The site on this tail assembly chaperone posed a mixed chemical problem: a largely helical patch of nonpolar side chains, bordered by glutamates and a basic chain end. An antibody Fv had to cover the patch while accommodating charges of both signs. All structures and binding effects described here were computed, and none was measured.

Target sequence: MSDSDINEMVGSLFKELLDSVRVPEPLEVAPGLVVSNPTKKQANELMKATTEEDAQRIIFGDQFDRAMDLFDPQPIQVWNAFMEKYNEHFFRK

Starting Fv, numbered sequentially along each chain: VH: QVQLVQSGAEVKKPGASVKVSCKASGYNFFYLKTHWVRQAPGQGLEWMGYISYYTGKPKYNEKFKGKATMTSDTSASTAYMELSSLRSDDTAVYYCARQIQFGTKAPFYWGQGTTVTVSS VL: DIVMTQSPSTLSASVGDRVTITCKASQSIEDDLAWYQQKPGKAPKLLISDASTLQSGVPSRFSGSGSGTEFTLTISSLQPDDFATYFCQQYYSTPLTFGQGTKLEIK

The two are predicted to dock like this:
């Protein structure tokens, strides 16, 4: 949605929501590897995911291969710590 | 929807131990913590603690430190709680439960419960 | 520890009555409160989350209200299936704590 499209929404409930809602900052996992606040679509996809790999692909999107290159050679505890941090950062109440 | 199925009822003598299992039916991204809650006969509900899915680290209610040991096996989608040095006042129904919503704070959906009876 | 205090402990009522159960927290828990129904020999069933959010499949005669320290569960017209014990629970901070329960009995 362009800035022009958003200006057409002035006075709408949607625009009011955009202006008032605060979201968590992106997480910098490593230099050049940043995960952003999940969209409504990504959150819904995460709820439906039936494998851990599907969830990982949703989280990282086009950064997935790069993220796995980073985490795959590390102890599993590193991955587990990241996942707990991700969930607490973006999905806290 | 993820279903929690607990191991069957146990009858134990004082001094023994028991290990209760709680198996989840499949993967869910928001499967963060398995909580344990006990209910003694005719009494209310007491939160015993949880175990974190990803780290495998438990957080205990201080009341149950030394009595309960919580572990998990993520490959089997199963959480465990072991009760040691059983006494008659450990007789209770033990529930596992998990979060039902996004986030780290959420209400519980419950397993069917496991009755542990400690008697001579 | 956050103490959850329910009242009344026992409530006698008839089919068709409107009943209210109150839960008070010893400090603010915002809206991090659930209501559960429990029948003998069964696990608790979630009715209301976040103080007022009715769970899927729960009859609309159940409602919850409140925030901060005082919360209510209301059943607008009792049905025979509603005679059970009701618990509130806070999930604002650990240790997670429950009210002592309210037993709803047929009059």
């Amino acid at each position: 949605m362009s800035d022009s499209d958003i200006n057409e929404m002035v006075g709408s409930l949607f625009k009011e929501l955009l202006d008032s809602v605060r979201v968590p900052e992106p997480l910098e996992v490593a230099p050049g590897l940043v995960v952003s606040n999940p969209t409504k679509k990504q959150a819904n996809e995460l709820m439906k995911a039936t494998t851990e790999e599907d969830a990982q692909r949703i989280i990282f999107g086009d950064q997935f291969d790069r993220a796995m290159d980073l985490f795959d050679p590390q102890p599993i505890q590193v991955w587990n710590a990241f996942m707990e941090k991700y969930n607490e950062h973006f999905f806290r109440k | 929807q993820v279903q929690l199925v607990q191991s069957g009822a146990e009858v134990k003598k004082p001094g023994a131990s028991v290990k209760v299992s709680c198996k989840a039916s499949g993967y869910n991204f928001f499967y963060l913590k398995t909580h344990w809650v006990r209910q003694a006969p005719g009494q209310g509900l007491e939160w015993m603690g949880y175990i974190s899915y990803y780290t495998g680290k438990p957080k205990y209610n201080e009341k149950f430190k030394g009595k309960a040991t919580m572990t998990s096996d993520t490959s089997a989608s199963t959480a465990y709680m072991e009760l040691s040095s059983l006494r008659s006042d450990d007789t209770a129904v033990y529930y596992c439960a998990r979060q039902i919503q996004f986030g780290t704070k959420a209400p519980f959906y419950w397993g069917q419960g496991t009755t542990v009876t400690v008697s001579s | 520890d956050i103490v959850m205090t329910q009242s009344p402990s026992t409530l006698s009522a008839s089919v068709g009555d409107r009943v209210t159960i109150t839960c008070k927290a010893s400090q603010s828990i915002e809206d991090d409160l659930a209501w559960y129904q429990q029948k003998p020999g069964k696990a608790p069933k979630l009715l209301i989350s976040d103080a007022s959010t009715l769970q899927s499949g729960v009859p609309s005669r159940f409602s919850g209200s409140g925030s901060g320290t005082e919360f209510t569960l209301t059943i607008s017209s009792l049905q025979p299936d509603d005679f059970a014990t009701y618990f509130c629970q806070q999930y604002y901070s650990t240790p997670l704590t429950f009210g002592q329960g309210t037993k709803l009995e047929i009059k």

The first variant combined heavy-chain F30Y and S52R with light-chain D32Q. F30 had rested against target L46, M47 and F91, S52 had hydrogen-bonded to target E84, and D32 had formed a salt bridge with target K93. The Fv bearing these mutations was predicted to stick less well than the starting design. No reliable pose emerged, and the loss could not be assigned to any one change.

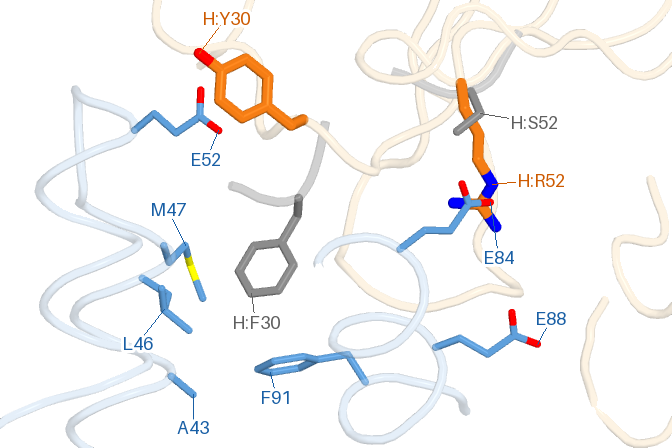
Heavy-chain F30Y and S52R overlaid on the earlier pose, with old side chains gray, new ones orange, and target residues including M47, E84 and F91 blue. Here and below, any dashes link polar atoms that lie close in one sampled model; the text follows the consensus of the predictions, so the two can differ.

Light-chain D32Y, made alone, replaced that same partner of target K93. The computed call was that binding went down. The model could not place the variant with confidence, but tyrosine lacks the charge that complements lysine, which plausibly explained the decline.

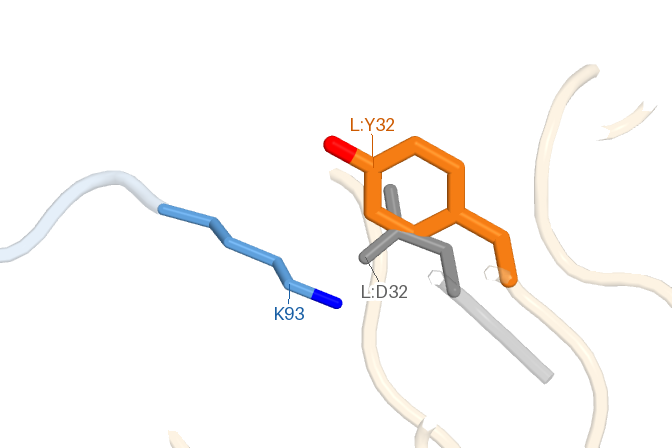
Light-chain D32Y beside target K93.

Heavy-chain F30M and G103Y altered the ring touching target L46, M47 and F91, and a glycine whose backbone hydrogen-bonded to that of F91. Their predicted effect on binding was roughly neutral, and the starting design remained the current lead. With the geometry unresolved, both mutations might have been tolerated, or one might have offset the other.

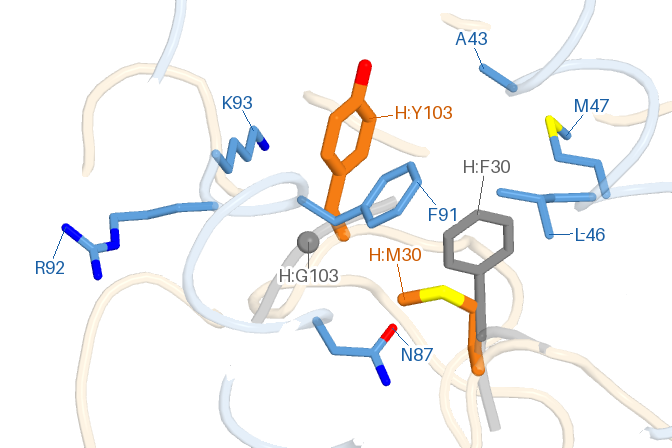
Heavy-chain F30M and G103Y near target L46, M47 and F91.

Heavy-chain Y27Q and F29S came with light-chain D50Q. Y27 had lain along target T50, T51, E52 and A55; F29 had nestled among target L46, I59, M83, Y86, N87 and F91; and D50 had paired with target K93. Relative to the current lead, this variant was expected to bind worse. Its pose was uncertain, but losing aromatic packing, a complementary charge, or both could have accounted for the result.

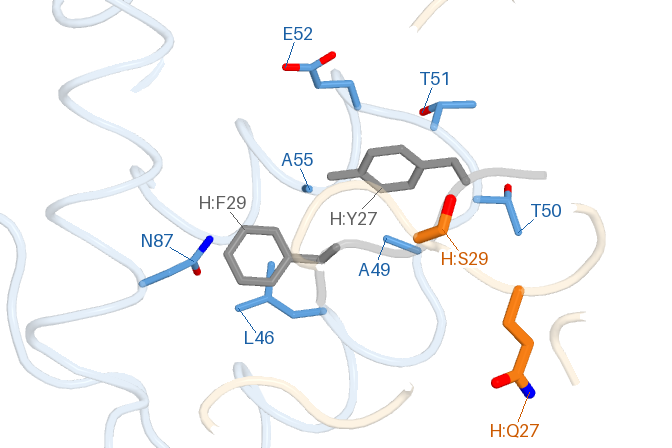
Heavy-chain F29S and Y27Q overlaid on the earlier pose near target L46, T50, E52 and N87.

Heavy-chain Y27F and F30I changed the CDR-H1 rings beside target T50 and M47, respectively, while T104E changed a CDR-H3 residue with no steady partner. Carrying all three, the Fv was modelled as binding worse than the current lead. No dependable structure showed whether the missing hydroxyl, the branched side chain or the added charge was responsible.

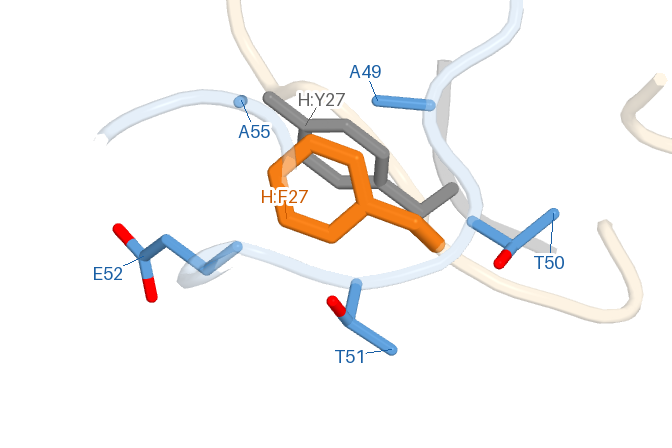
Heavy-chain Y27F beside target T50, T51, E52 and A55.

Heavy-chain Y27F, N28G and F29W altered a continuous stretch of CDR-H1, where N28 had only grazed target M47 between its two well-packed neighbours. This variant was predicted to hold the target less well than the current lead. Its placement stayed unclear. Tryptophan may have been too bulky for the space F29 filled, or glycine may have loosened the loop.

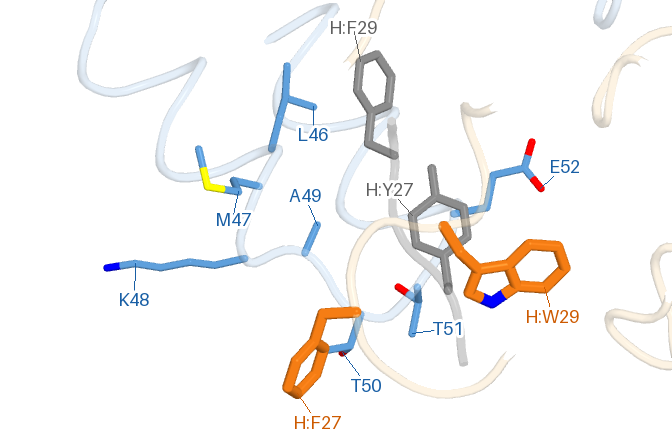
Heavy-chain F29W and Y27F overlaid on the earlier pose near target L46, M47 and T50.

In CDR-H3, heavy-chain F102P was paired with G103Y. F102 had touched target A43, M47 and F91, and G103 had supplied the backbone hydrogen bond to F91. Here the prediction was that binding went up, and the variant became the current lead. P102 still met M47 and F91, while Y103 kept the backbone bond and added packing against F91. Heavy-chain Y27 also reached target A49. Proline may have stiffened the loop in a shape that suited the new ring, although neither mutation was tested alone.

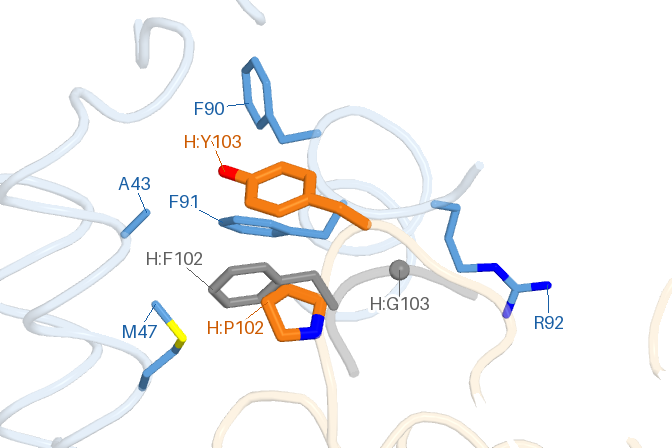
Heavy-chain F102P and G103Y near target A43, M47 and F91.

Heavy-chain Y31G removed a CDR-H1 ring that had no persistent contact with the target. The computed effect on binding was positive, and the mutation was carried forward. G31 had no steady partner either, but heavy-chain F29 gained a backbone hydrogen bond to target N87. Glycine allows backbone angles that other residues disfavor, so it may have let the loop settle more closely against the helix.

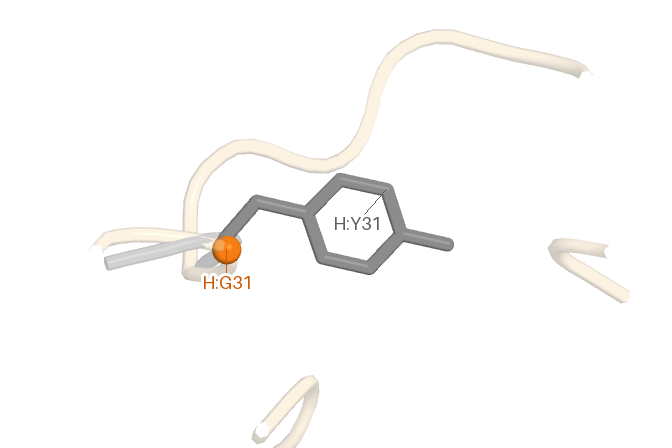
Heavy-chain Y31G, with no target residue near enough to draw.

Heavy-chain Q99E put a charge at a CDR-H3 position that had made no steady target contact. Relative to the current lead, the variant was predicted to bind worse, and it was set aside. Yet E99 formed a salt bridge with target R92, and heavy-chain T104 gained a backbone hydrogen bond to the same arginine. These contacts did not explain the result. In these surroundings, stripping water from the carboxylate may have cost more than the pairing returned.

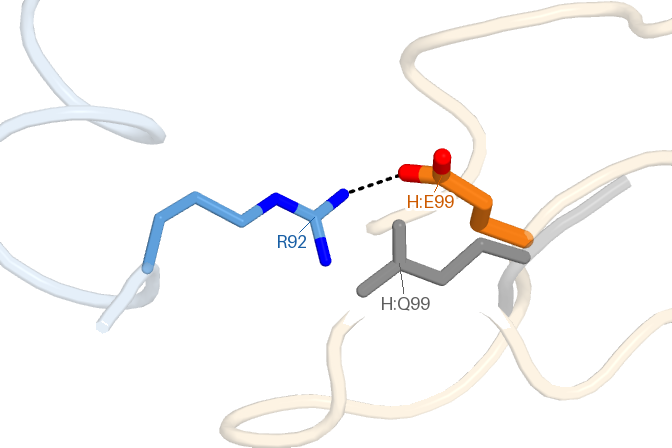
Heavy-chain Q99E beside target R92.

Heavy-chain Y27N and F30Y changed the ring covering target A49 through E52 and A55, and the ring against target L46, M47 and F91. With both mutations, the Fv was expected to bind far worse than the current lead. No trustworthy pose was found. Asparagine probably covered less surface, and the new hydroxyl at position 30 may have been poorly suited to nonpolar neighbours.

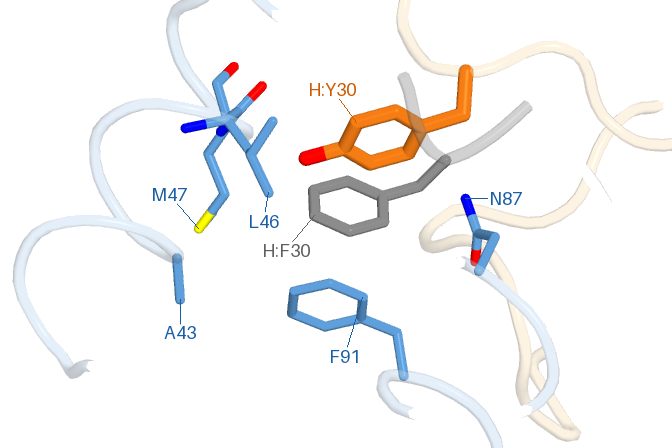
Heavy-chain F30Y overlaid on the earlier pose near target L46, M47 and F91.

Heavy-chain Q99E and K105Y were combined with light-chain Y92D, all at positions without steady target contacts. The resulting Fv was predicted to stick less well than the current lead. Y105 only brushed target R92, and neither new acid found a lasting partner. Elsewhere, the salt bridges from heavy-chain K33 to target E88 and from light-chain D31 to target K93 disappeared, as did the hydrogen bond from heavy-chain T55 to target E84. The mutations seemed to have disturbed the polar rim indirectly.

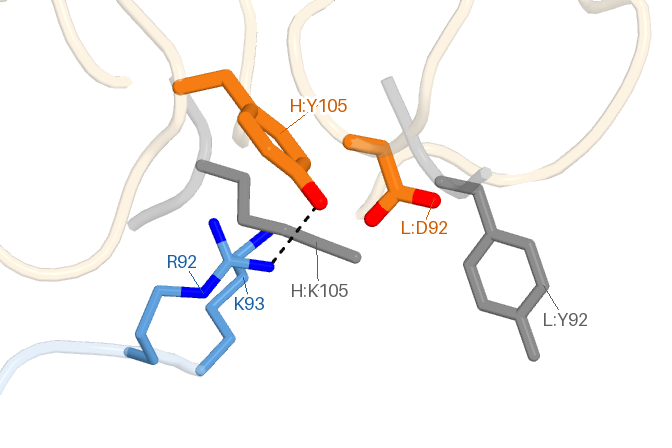
Heavy-chain K105Y and light-chain Y92D near target R92 and K93.

Heavy-chain Y27L, S52R and Y54E spanned two loops. Y27 had covered the surface around target T50, S52 had bonded to target E84, and Y54 had lain against target N80 and M83, with a backbone hydrogen bond to N80. The computed verdict was that binding fell steeply. The pose was indeterminate, but lost aromatic surface, crowding by arginine and a charge beside methionine were all plausible causes.

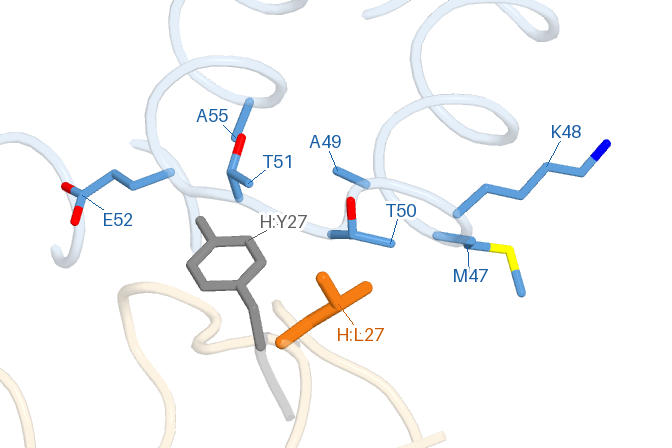
Heavy-chain Y27L overlaid on the earlier pose near target A49, T50, E52 and A55.

Heavy-chain F30Y and Y54T changed the rings touching target L46, M47 and F91, and target N80 and M83, respectively. The predicted effect on binding was strongly negative. The model settled on no clear arrangement. Every variant containing F30Y had fared poorly, casting suspicion on its hydroxyl, but it never appeared alone, and losing the Y54 ring could also have mattered.

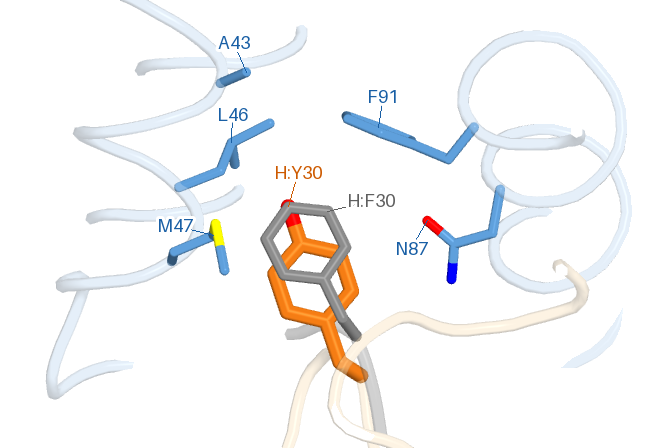
Heavy-chain F30Y among target L46, M47, N87 and F91.

Heavy-chain K33Y and F108G came with light-chain E30D. K33 had formed a salt bridge with target E88, whereas the other two had no steady target partners. Relative to the current lead, this variant was expected to bind better, and all three mutations were kept. Y33 hydrogen-bonded to E88 and lay against target R92, while G108 and D30 still lacked lasting contacts. Heavy-chain L32 gained packing against target E84, and heavy-chain Q99 a hydrogen bond to R92. Tyrosine may have suited a spot between opposite charges better than lysine, though its contribution was not isolated.

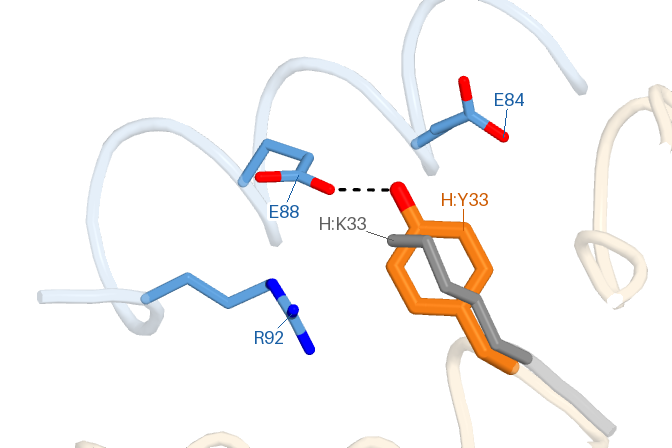
Heavy-chain K33Y near target E84, E88 and R92.

Heavy-chain Q99E, I100E and K105Y made CDR-H3 more negative. In the current lead, Q99 hydrogen-bonded to target R92, I100 skimmed target M47, and K105 pressed its positive charge close to R92. Carrying these mutations, the Fv was predicted to bind better, and it became the current lead. E99 formed a salt bridge with R92, Y105 packed against it, and heavy-chain F30 and T104 gained backbone hydrogen bonds to it. E100 still only skimmed M47, while heavy-chain Y33 lost its packing against R92, and P102 against M47. Exchanging repulsion for attraction around the arginine probably helped. Since Q99E had fared worse earlier, both alone and in a variant with K105Y, any benefit apparently depended on the accompanying residues.

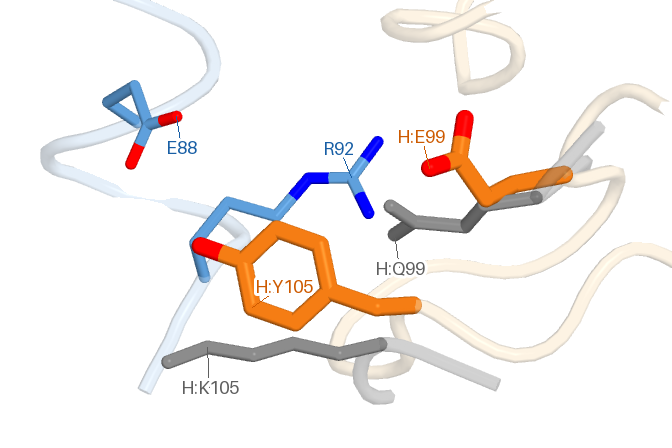
Heavy-chain K105Y and Q99E near target E88 and R92.

That variant was the best overall, with predicted binding far better than at the start. It carried heavy-chain Y31G, K33Y, Q99E, I100E, F102P, G103Y, K105Y and F108G, together with light-chain E30D.

Final Fv: VH: QVQLVQSGAEVKKPGASVKVSCKASGYNFFGLYTHWVRQAPGQGLEWMGYISYYTGKPKYNEKFKGKATMTSDTSASTAYMELSSLRSDDTAVYYCAREEQPYTYAPGYWGQGTTVTVSS VL: DIVMTQSPSTLSASVGDRVTITCKASQSIDDDLAWYQQKPGKAPKLLISDASTLQSGVPSRFSGSGSGTEFTLTISSLQPDDFATYFCQQYYSTPLTFGQGTKLEIK

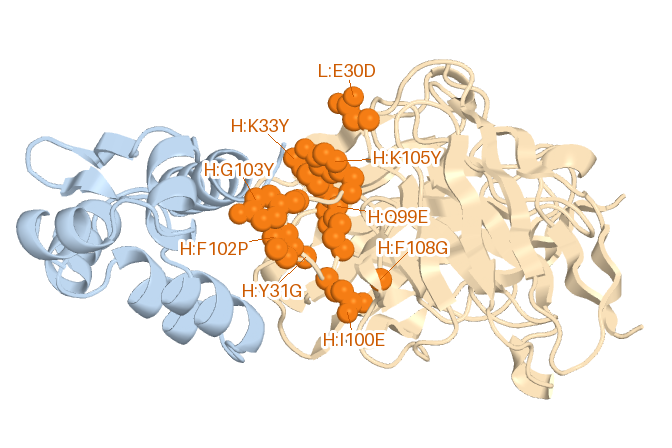
The whole final complex, with the target pale blue, the binder pale orange, and side chains that differ from the start as orange spheres.

The predictions favored an aromatic core, with heavy-chain F29 and F30 on the nonpolar patch around target L46 and F91, flanked by heavy-chain Y27 and Y54. They also favored glycine at heavy-chain position 31, and the heavy-chain P102 and Y103 pair against target F91. At the rim, the preferred design met target E84 and E88 with hydroxyls from heavy-chain S52, T55 and Y33. It offered target R92 an acid and a ring, heavy-chain E99 and Y105, and surrounded target K93 with light-chain D31, D32 and D50. The predictions argued against replacing the D32 carboxylate, against combinations that shrank the core rings or made them more polar, and against assuming that a new salt bridge would help regardless of its neighbours.